Changing a nanobody against a DUF995 domain-containing protein, one variant at a time

The target is a DUF995 domain-containing protein from Pseudomonadota, shown here as this sequence: MNRLTVSGLVLALAAGQVQAGEVLHGDEVISLLVGNTVEATYHNAGESGRHGFFEYYTEDGKILGWETKLEQAGNYTHYVGSWKLDGDKLCASVYGRPYSCSSFEKIKDGEYRRISDNMKFGNVTLHQGKYHPVN
The binder is a nanobody, and the starting design is: QVQLQESGGGLVQAGGSLRLSCAASGRGVIFLAMGWYRQAPGKERELVATIVINGSTDYADSVRGRFTIARDNAKNTVYLQMNSLNPEDTAVYYCNAKVWDYRSGQHLEYWGQGTQVTVSS

Predicted complex (target, then binder):
């Protein structure tokens, strides 16, 4: 639908211990994300292309993001957001939208599913530190 | 609620070393980052070193290569090893922690009371 895909994307890649089919909860996810940058792709239902993004998570609850449409070579759009936990879910808000909260399932290496709305993320990579695309 | 207790400050001659400790106590939080700041008389408080939950460290340029920050997760304690001290390092050193607090549902920041480090020529 929209940029509610803030990444709460599962990034147990840094831990190396998550198995396919395992559900990762918000505290597990944020422990991997804070101080790091997640890179991933996804496809919105009803759109003709795929999106790519990078999101850096800070220890004071901020998200710094960069996104693009992958089939339209060009510049990344920078955006900002915030994160919090609610129960066992990671919540994120970007572009001033209401928080969206979820746990995540690892499908396989580099592929994760956001459980709340079944959005699938591919090419998931965790970059150590603050990392933004160079065009 | 989180409490931070610094120790290890004192008087040392230039060229010497000190090791600061900061013990954190508190339940129902995730320590997302811990670090050290310092404030010399007449100056603003400045970052010295931080360590994030992912293990990444950052240092002020003035201390890089001389100071080392480390964290003992089992004790919720952060350390600052200060080598090759010079008089410009004289300041009150404050421990800092950034947390997610489950009970309030908030990102919170805590400070210690400070410990004096004095480096004499």
């Amino acid at each position: 639908m929209n940029r509610l895909t803030v990444s709460g994307l599962v990034l147990a890649l840094a831990a190396g211990q998550v198995q396919a089919g395992e559900v990762l909860h918000g505290d597990e996810v944020i422990s991997l994300l804070v101080g790091n940058t997640v890179e991933a792709t996804y496809h919105n239902a009803g759109e003709s292309g795929r999106h790519g993004f990078f999101e850096y998570y800070t220890e004071d609850g901020k998200i710094l993001g960069w996104e693009t449409k992958l089939e339209q070579a060009g510049n990344y759009t920078h955006y900002v957001g915030s994160w919090k936990l609610d129960g066992d879910k990671l919540c994120a808000s970007v572009y001033g939208r209401p928080y969206s909260c979820s746990s995540f399932e690892k499908i396989k290496d580099g592929e994760y599913r956001r459980i709340s709305d079944n959005m699938k993320f591919g090419n998931v990579t965790l970059h150590q530190g603050k990392y933004h695309p160079v065009n | 609620q989180v409490q931070l207790q610094e120790s290890g400050g004192g008087l040392v001659q230039a060229g010497g070393s000190l090791r600061l400790s900061c013990a954190a106590s508190g339940r129902g939080v995730i320590f997302l980052a811990m670090g050290w700041y310092r404030q010399a008389p007449g100056k603003e408080r400045e970052l010295v070193a931080t360590i994030v939950i992912n293990g990444s460290t950052d240092y002020a340029d003035s201390v890089r290569g001389r100071f080392t920050i480390a964290r003992d997760n089992a004790k919720n304690t952060v350390y600052l090893q200060m080598n090759s001290l010079n008089p410009e390092d004289t300041a009150v050193y404050y421990c800092n922690a950034k947390v997610w607090d489950y009970r309030s549902g908030q990102h919170l920041e805590y400070w210690g009371q400070g410990t004096q480090v004095t480096v004499s020529s």
Every structure and every binding outcome described here comes from a structure prediction model; nothing was measured in a laboratory.

Is the A33N, H107I variant a weaker or stronger partner for the target than the starting design? Much weaker, the prediction says, so the start remains the running best. Counting straight along the nanobody, A33 sits in CDR1, where it packs on the target's E59. H107, in CDR3, packs on the target's D60, G61 and W83 and hydrogen-bonds to the backbone of W83. With both mutations, the model no longer settles on a reliable placement. Isoleucine cannot make the side-chain hydrogen bond that histidine makes, which may contribute, but the two mutations are not separated.

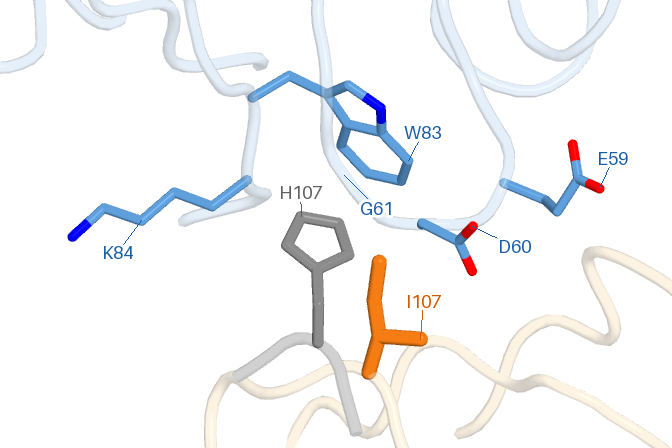
Close-up of H107I, with the old side chain in gray, the new one in orange and the target's E59, D60, G61, W83 and K84 in blue. Throughout, dashed lines are the polar contacts of just the one model drawn; the text follows the consensus of the predictions, so the two can differ.

Following S56N, how does the binder compare with the running best in its binding to the target? It is predicted to bind comparably, and the mutation is not carried forward. S56, in CDR2, only grazes the target's Q128. N56 forms hydrogen bonds with the target's N36 and Q128, as a longer, amide-bearing side chain can. The pose shifts too: the binder's V52 and I53 lose their packing on the target's V34, and N54 trades a hydrogen bond to the backbone of G35 for one to the backbone of V34. The gains and losses may roughly cancel.

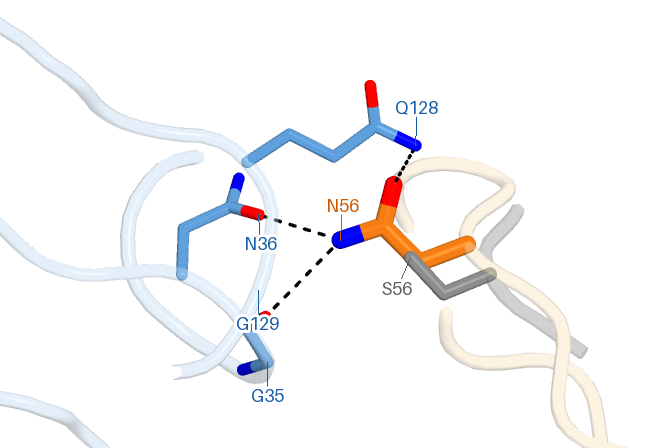
Close-up of S56N, with the target's G35, N36, Q128 and G129.

How would N54T change the interaction with the target? It would weaken it greatly, according to the model, and the running best stays as it was. N54, in CDR2, hydrogen-bonds to the target's N36 and to the backbone of G35, and packs against both residues. With threonine the model finds no dependable pose. Threonine is shorter and has no amide, so it may be unable to replace that set of contacts in this setting.

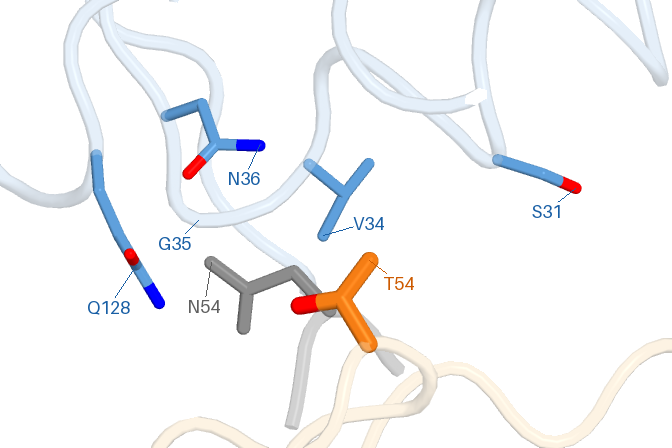
Close-up of N54T, laid onto the earlier design's pose, with the target's S31, V34, G35, N36 and Q128.

For the I53E, N54Y, Y102I variant, what is the direction of any change in binding to the target? Steeply downward: binding is predicted to deteriorate, and nothing is carried forward. I53 in CDR2 packs on the target's V34, N54 holds G35 and N36, and Y102 in CDR3 packs on L85. None of these contacts can be relied on in the variant, whose placement is uncertain. A charged glutamate is a poor match for greasy V34, which is one plausible reason, though three mutations arrive together and none can be singled out.

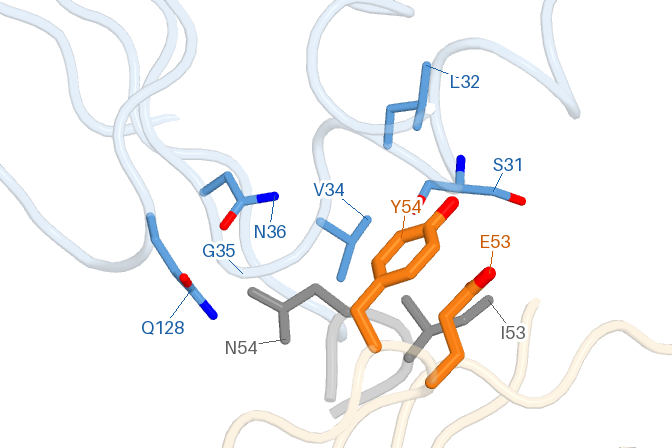
Close-up of N54Y and I53E, laid onto the earlier design's pose, with the target's S31, L32, V34, G35, N36 and Q128.

Does the V52T, W100Y double mutation tend to improve or spoil binding to the target? It tends to spoil it, and badly, by the model's estimate; the running best is unchanged. V52 in CDR2 packs on the target's V34, and W100 in CDR3 packs on K84 and L85. The variant gives no trustworthy pose. Both replacements are more polar than what they replace, which may cost hydrophobic contact, but their separate shares are unknown.

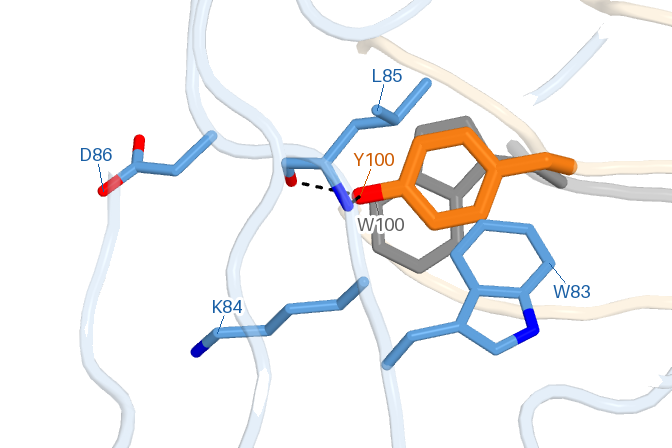
Close-up of W100Y, with the target's W83, K84, L85 and D86.

Can L32R, I53F and S56D together be regarded as beneficial for engagement of the target? No, they are predicted to be strongly detrimental, and the running best stands. L32 in CDR1 packs on the target's E59 and W83, I53 packs on V34, and S56 lightly touches Q128. After the change, the binder has no well-defined seat on the target. Placing charge at positions 32 and 56 and a bulkier ring at 53 alters size and polarity all at once, so the cause cannot be assigned to any one of them.

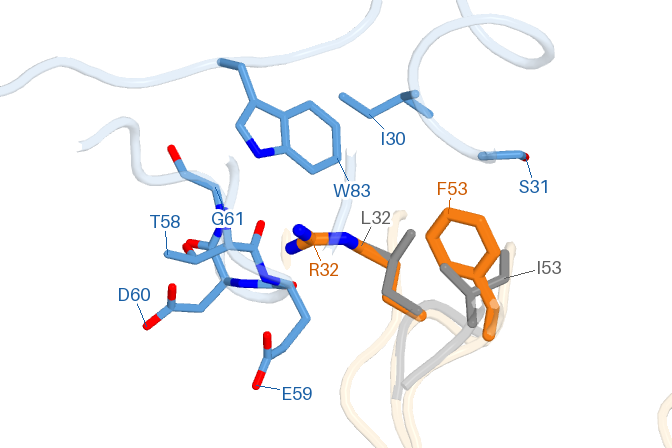
Close-up of L32R and I53F, laid onto the earlier design's pose, with the target's I30, S31, T58, E59, D60, G61 and W83.

Is the V52L, W100F, H107F variant a weaker or stronger partner for the target? Stronger, it appears from the prediction, and it becomes the running best. F100 keeps the packing on the target's K84 and L85 that W100 had. F107 keeps H107's packing on D60, G61 and W83 while giving up the hydrogen bond to the W83 backbone. L52 now makes only light contact with G35 and E59, in place of V52's packing on V34, and N54 hydrogen-bonds to the backbone of V34 instead of G35. An aromatic, nonpolar side chain at 107 may suit the surface around W83, but the three mutations share the credit.

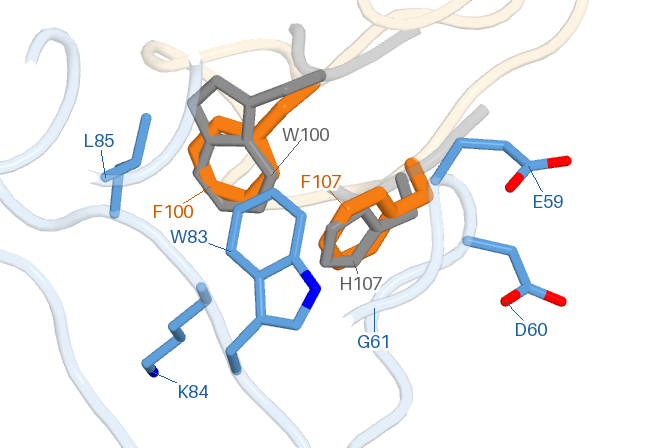
Close-up of H107F and W100F, with the target's E59, D60, G61, W83, K84 and L85.

Following R103G, how does the binder compare with the running best in its binding to the target? It is predicted to bind better, and the mutation is carried forward. R103 lies in CDR3 but has no steady contact with the target, and neither does G103. The contacts therefore do not explain the gain. The mutation removes a positive charge and a long side chain, but how that would help is not visible here.

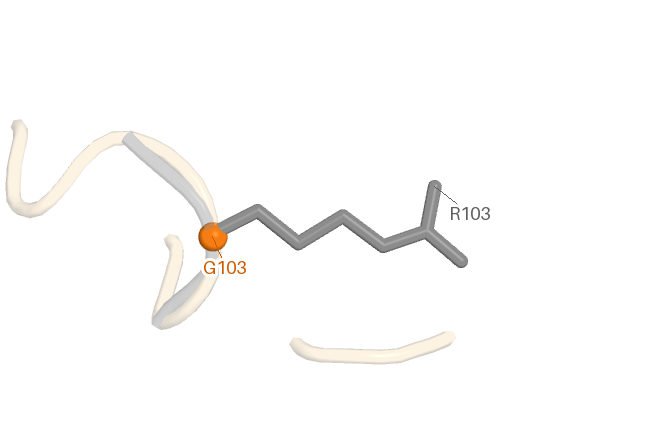
Close-up of R103G, where no target residue is close enough to be drawn.

How would L52M and F107L change the interaction with the target? Together they would weaken it severely, the model suggests, so the running best keeps L52 and F107. In that design L52 packs on the target's E59, and F107 packs on D60, G61 and W83. The variant has no pose the model can stand behind. Leucine is nonpolar like phenylalanine but has no aromatic ring, and that loss at 107 may matter; the methionine at 52 clouds the reading.

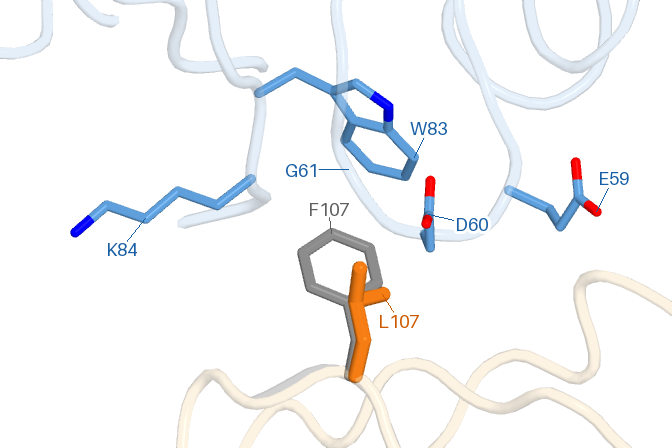
Close-up of F107L, laid onto the earlier design's pose, with the target's E59, D60, G61, W83 and K84.

For the F100Y, F107I variant, which way does binding to the target move? Far downward, in the model's prediction, and the running best is kept. This time the contacts are visible. Y100 packs on the target's W83 and L85 and hydrogen-bonds to the backbone of L85, but no longer packs on K84. I107 keeps D60 and W83 but loses G61. The binder's K98 even gains a salt bridge with D60, while N54 loses its hydrogen bond to the V34 backbone. The smaller, non-aromatic side chain at 107 may cost more than the new polar contacts return, though the pair is not separated.

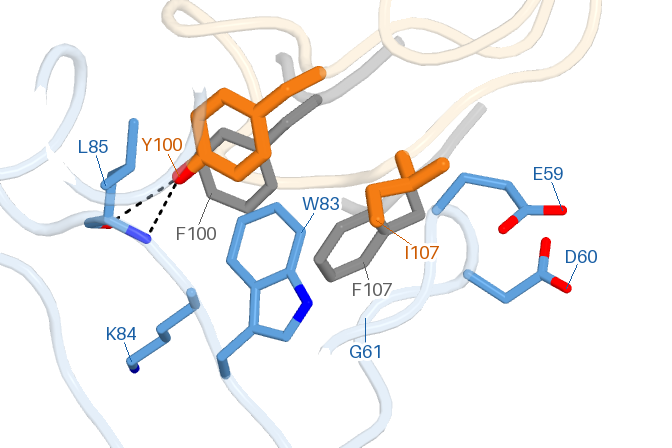
Close-up of F107I and F100Y, with the target's E59, D60, G61, W83, K84 and L85.

Does the I30K, Y102M double mutation tend to improve or spoil binding to the target? It tends to spoil it, by a wide margin in the prediction, and the running best does not change. I30, in CDR1, packs on the target's D27; K30 keeps that packing and adds a salt bridge with D27, as opposite charges allow. M102 still packs on L85, as Y102 does. On contacts alone this looks harmless, so they do not explain the result. Methionine does lack tyrosine's aromatic ring, but whether that is the cause remains open.

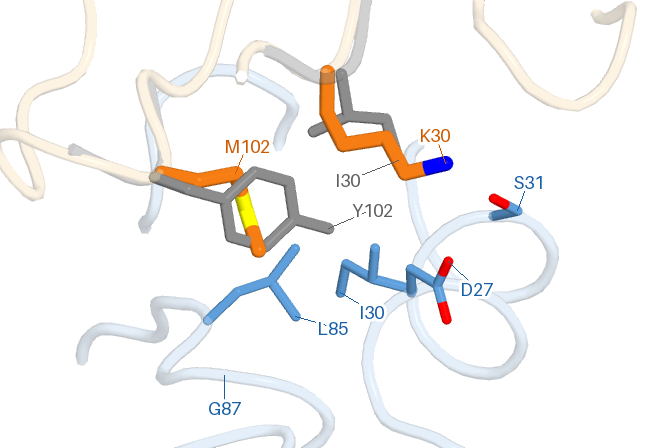
Close-up of I30K and Y102M, with the target's D27, I30, S31, L85 and G87.

Can S56N, now placed in the improved design, be regarded as beneficial for engagement of the target? No, it is predicted to be inconsequential, just as it was in the starting design, and it is not carried forward. S56 has no steady contact with the target here. N56 hydrogen-bonds to the target's N36 and packs on Q128. These polar contacts at N36 and Q128 may simply add little by themselves.

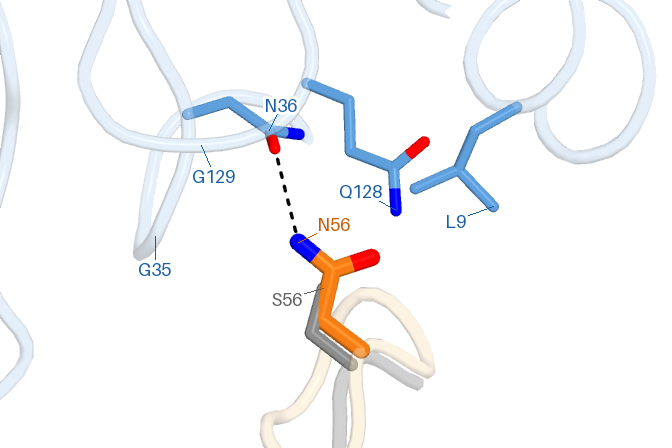
Close-up of S56N, with the target's L9, G35, N36, Q128 and G129.

Is the N54T, S56N variant a weaker or stronger partner for the target? Stronger, the model predicts, and both mutations enter the running best. T54 packs on the target's L32 and V34 and keeps a hydrogen bond to the V34 backbone, while N56 takes up the hydrogen bond to N36 that N54 gives up and adds one to the backbone of G35. L52 also packs on V34 now, and F107 on K84. The two positions may divide the work, with threonine's methyl group facing nonpolar neighbors and asparagine handling the polar ones. S56N alone is neutral in this design; N54T was tried alone only in the starting design, so the pair earns the credit jointly.

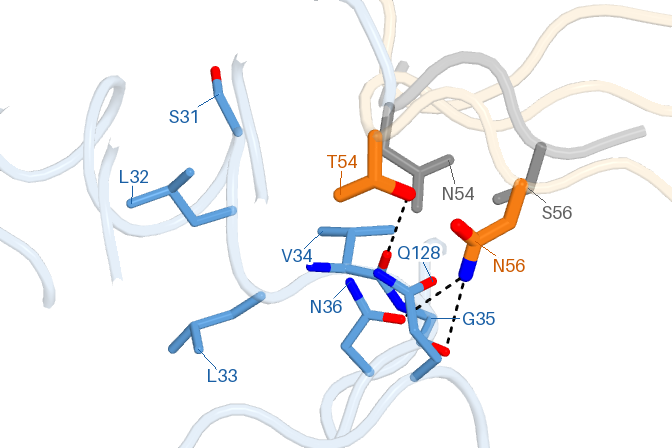
Close-up of N54T and S56N, with the target's S31, L32, L33, V34, G35, N36 and Q128.

Following L52M, F100W and F107I, how does the binder compare with the running best in its binding to the target? It is predicted to bind far worse, and none of the three is kept. W100 still packs on the target's K84 and L85. M52 holds E59 but loses V34, and I107 holds D60 and W83 but loses G61 and K84. Some contacts appear elsewhere, including L32 on V34 and K98 on D60. The reduced contact at 52 and 107 may outweigh them, though no single mutation can be blamed.

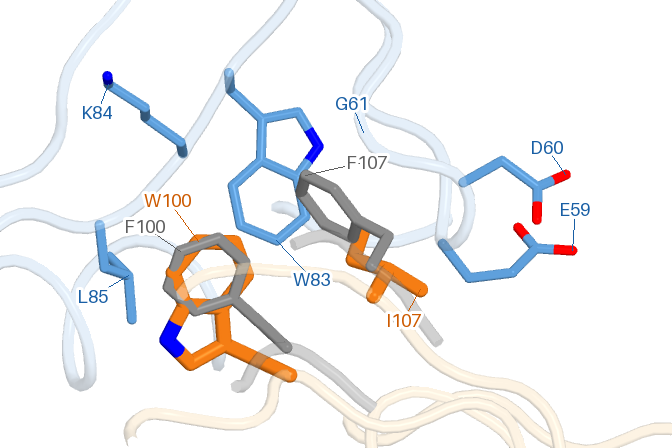
Close-up of F107I and F100W, with the target's E59, D60, G61, W83, K84 and L85.

How would L52T, on its own, change the interaction with the target? It would weaken it greatly, by the model's account, and L52 stays in the running best. L52 packs on both V34 and E59 of the target; T52 keeps V34 but loses E59. T54 gains packing on S31, which does not rescue the variant. Because this is a single mutation, the loss belongs to position 52, and threonine's smaller, more polar side chain is a likely reason.

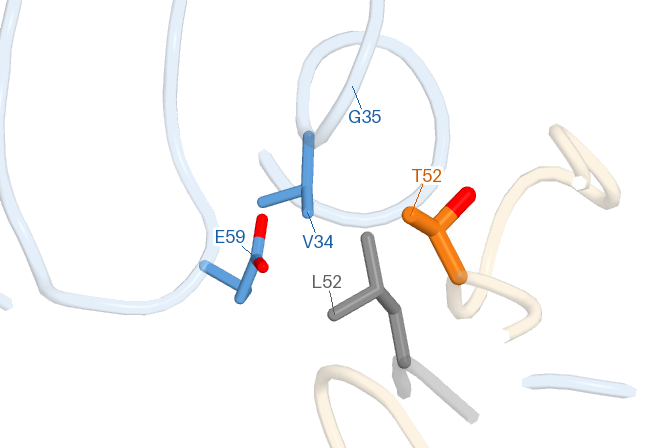
Close-up of L52T, with the target's V34, G35 and E59.

For the A33E, T54P, Y102Q variant, what direction does binding to the target take? Sharply downward, as predicted, and the running best is retained. A33 packs on the target's E59, T54 packs on L32 and V34 and hydrogen-bonds to the V34 backbone, and Y102 packs on L85. The variant leaves the model without a firm pose. Glutamate at 33 would put a negative charge near the negative E59, and proline has no side-chain group for a hydrogen bond; either could hurt, and the trial does not separate them.

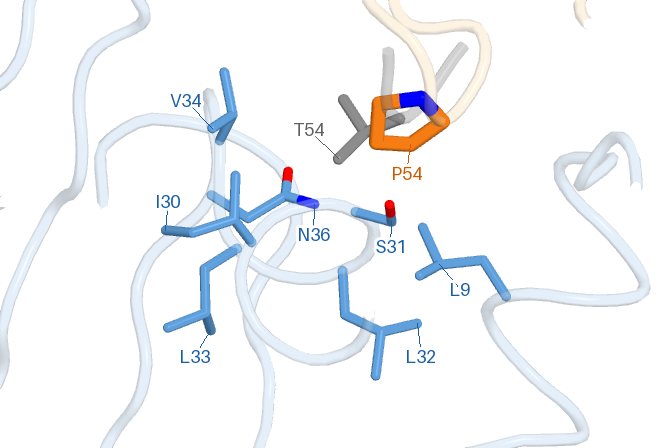
Close-up of T54P, laid onto the earlier design's pose, with the target's L9, I30, S31, L32, L33, V34 and N36.

Does the I30H, F107I double mutation tend to improve or spoil binding to the target? It tends to spoil it, with a large predicted loss, so I30 and F107 remain. I30 packs on the target's D27, and F107 on D60, G61, W83 and K84. Neither set of contacts can be confirmed in the variant, whose pose is unreliable. Isoleucine again takes away the aromatic ring at 107, a possible cause, but histidine at 30 changes at the same time.

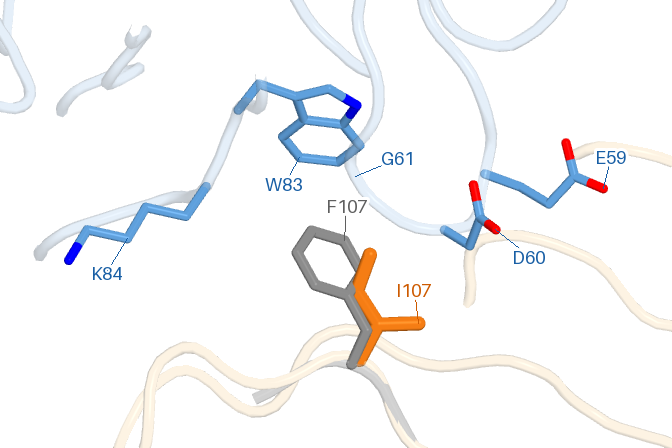
Close-up of F107I, laid onto the earlier design's pose, with the target's E59, D60, G61, W83 and K84.

Can L52F and T54W be regarded as beneficial for engagement of the target? No, the pair is predicted to be heavily detrimental, and the running best is left as it was. L52 packs on the target's V34 and E59, while T54 packs on L32 and V34 and hydrogen-bonds to the V34 backbone. With two large aromatic side chains in their place, the model cannot seat the binder with any certainty. Sheer size may be the problem, though the mutations are not tested apart.

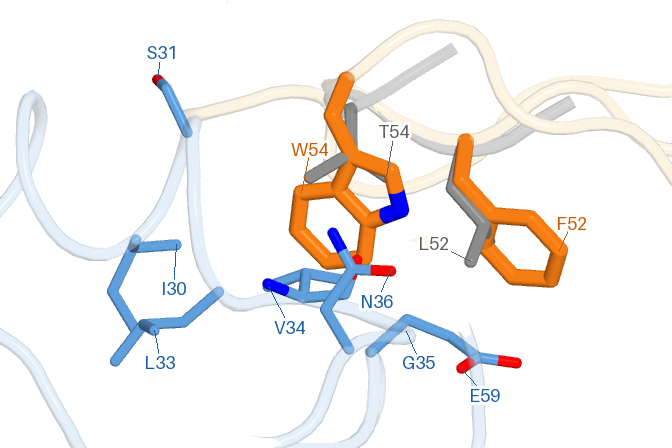
Close-up of T54W and L52F, laid onto the earlier design's pose, with the target's I30, S31, L33, V34, G35, N36 and E59.

The best design overall is therefore the one carrying V52L, N54T, S56N, W100F, R103G and H107F, predicted to bind far better than the start: QVQLQESGGGLVQAGGSLRLSCAASGRGVIFLAMGWYRQAPGKERELVATILITGNTDYADSVRGRFTIARDNAKNTVYLQMNSLNPEDTAVYYCNAKVFDYGSGQFLEYWGQGTQVTVSS

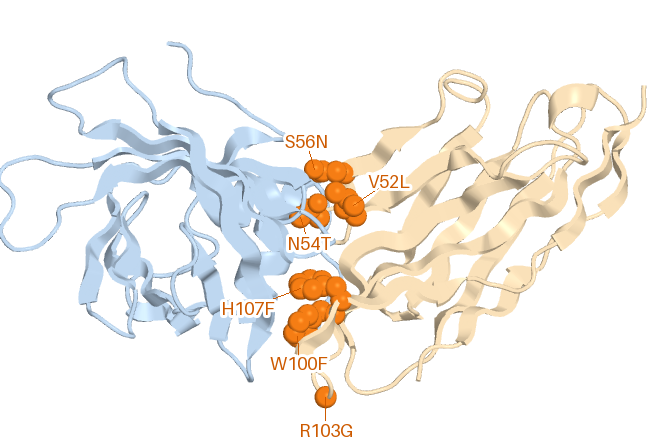
The whole final complex, with the target in pale blue, the binder in pale orange and the side chains that differ from the start as orange spheres.

What does this target want from a binder? The predictions favor a mostly nonpolar CDR3 contact. Position 107 lies against D60, G61, W83 and K84, and phenylalanine is the best choice seen; every variant with isoleucine or leucine there fares far worse, though always alongside another mutation. Position 100 packs on K84 and L85. Phenylalanine serves well there, tryptophan is workable in the starting design, and tyrosine appears only in failing pairs. Y102, on L85, is best left alone, since isoleucine, methionine and glutamine all occur in losing combinations.

In CDR2, position 52 favors leucine, reaching V34 and E59. Threonine there is the clearest thing to avoid, because it fails as a single mutation; methionine and phenylalanine look poor but are never tested alone. Positions 54 and 56 are best treated as a pair: a small threonine beside V34 and an asparagine for N36 and the G35 backbone. Threonine at 54 without that partner fails in the starting design, so its value depends on context. I53, on V34, is best kept, as glutamate and phenylalanine appear only in losing groups.

In CDR1, the predictions favor keeping I30 near D27, L32 against E59 and W83, and the small A33 beside E59. Polar or charged replacements at these positions all sit in losing combinations, so the caution is reasonable but not proven for any one of them. K98 forms a salt bridge with E59 in the final model and is worth keeping. Finally, added contacts are not a guarantee: new salt bridges accompany two of the large predicted losses, while R103G helps without touching the target at all.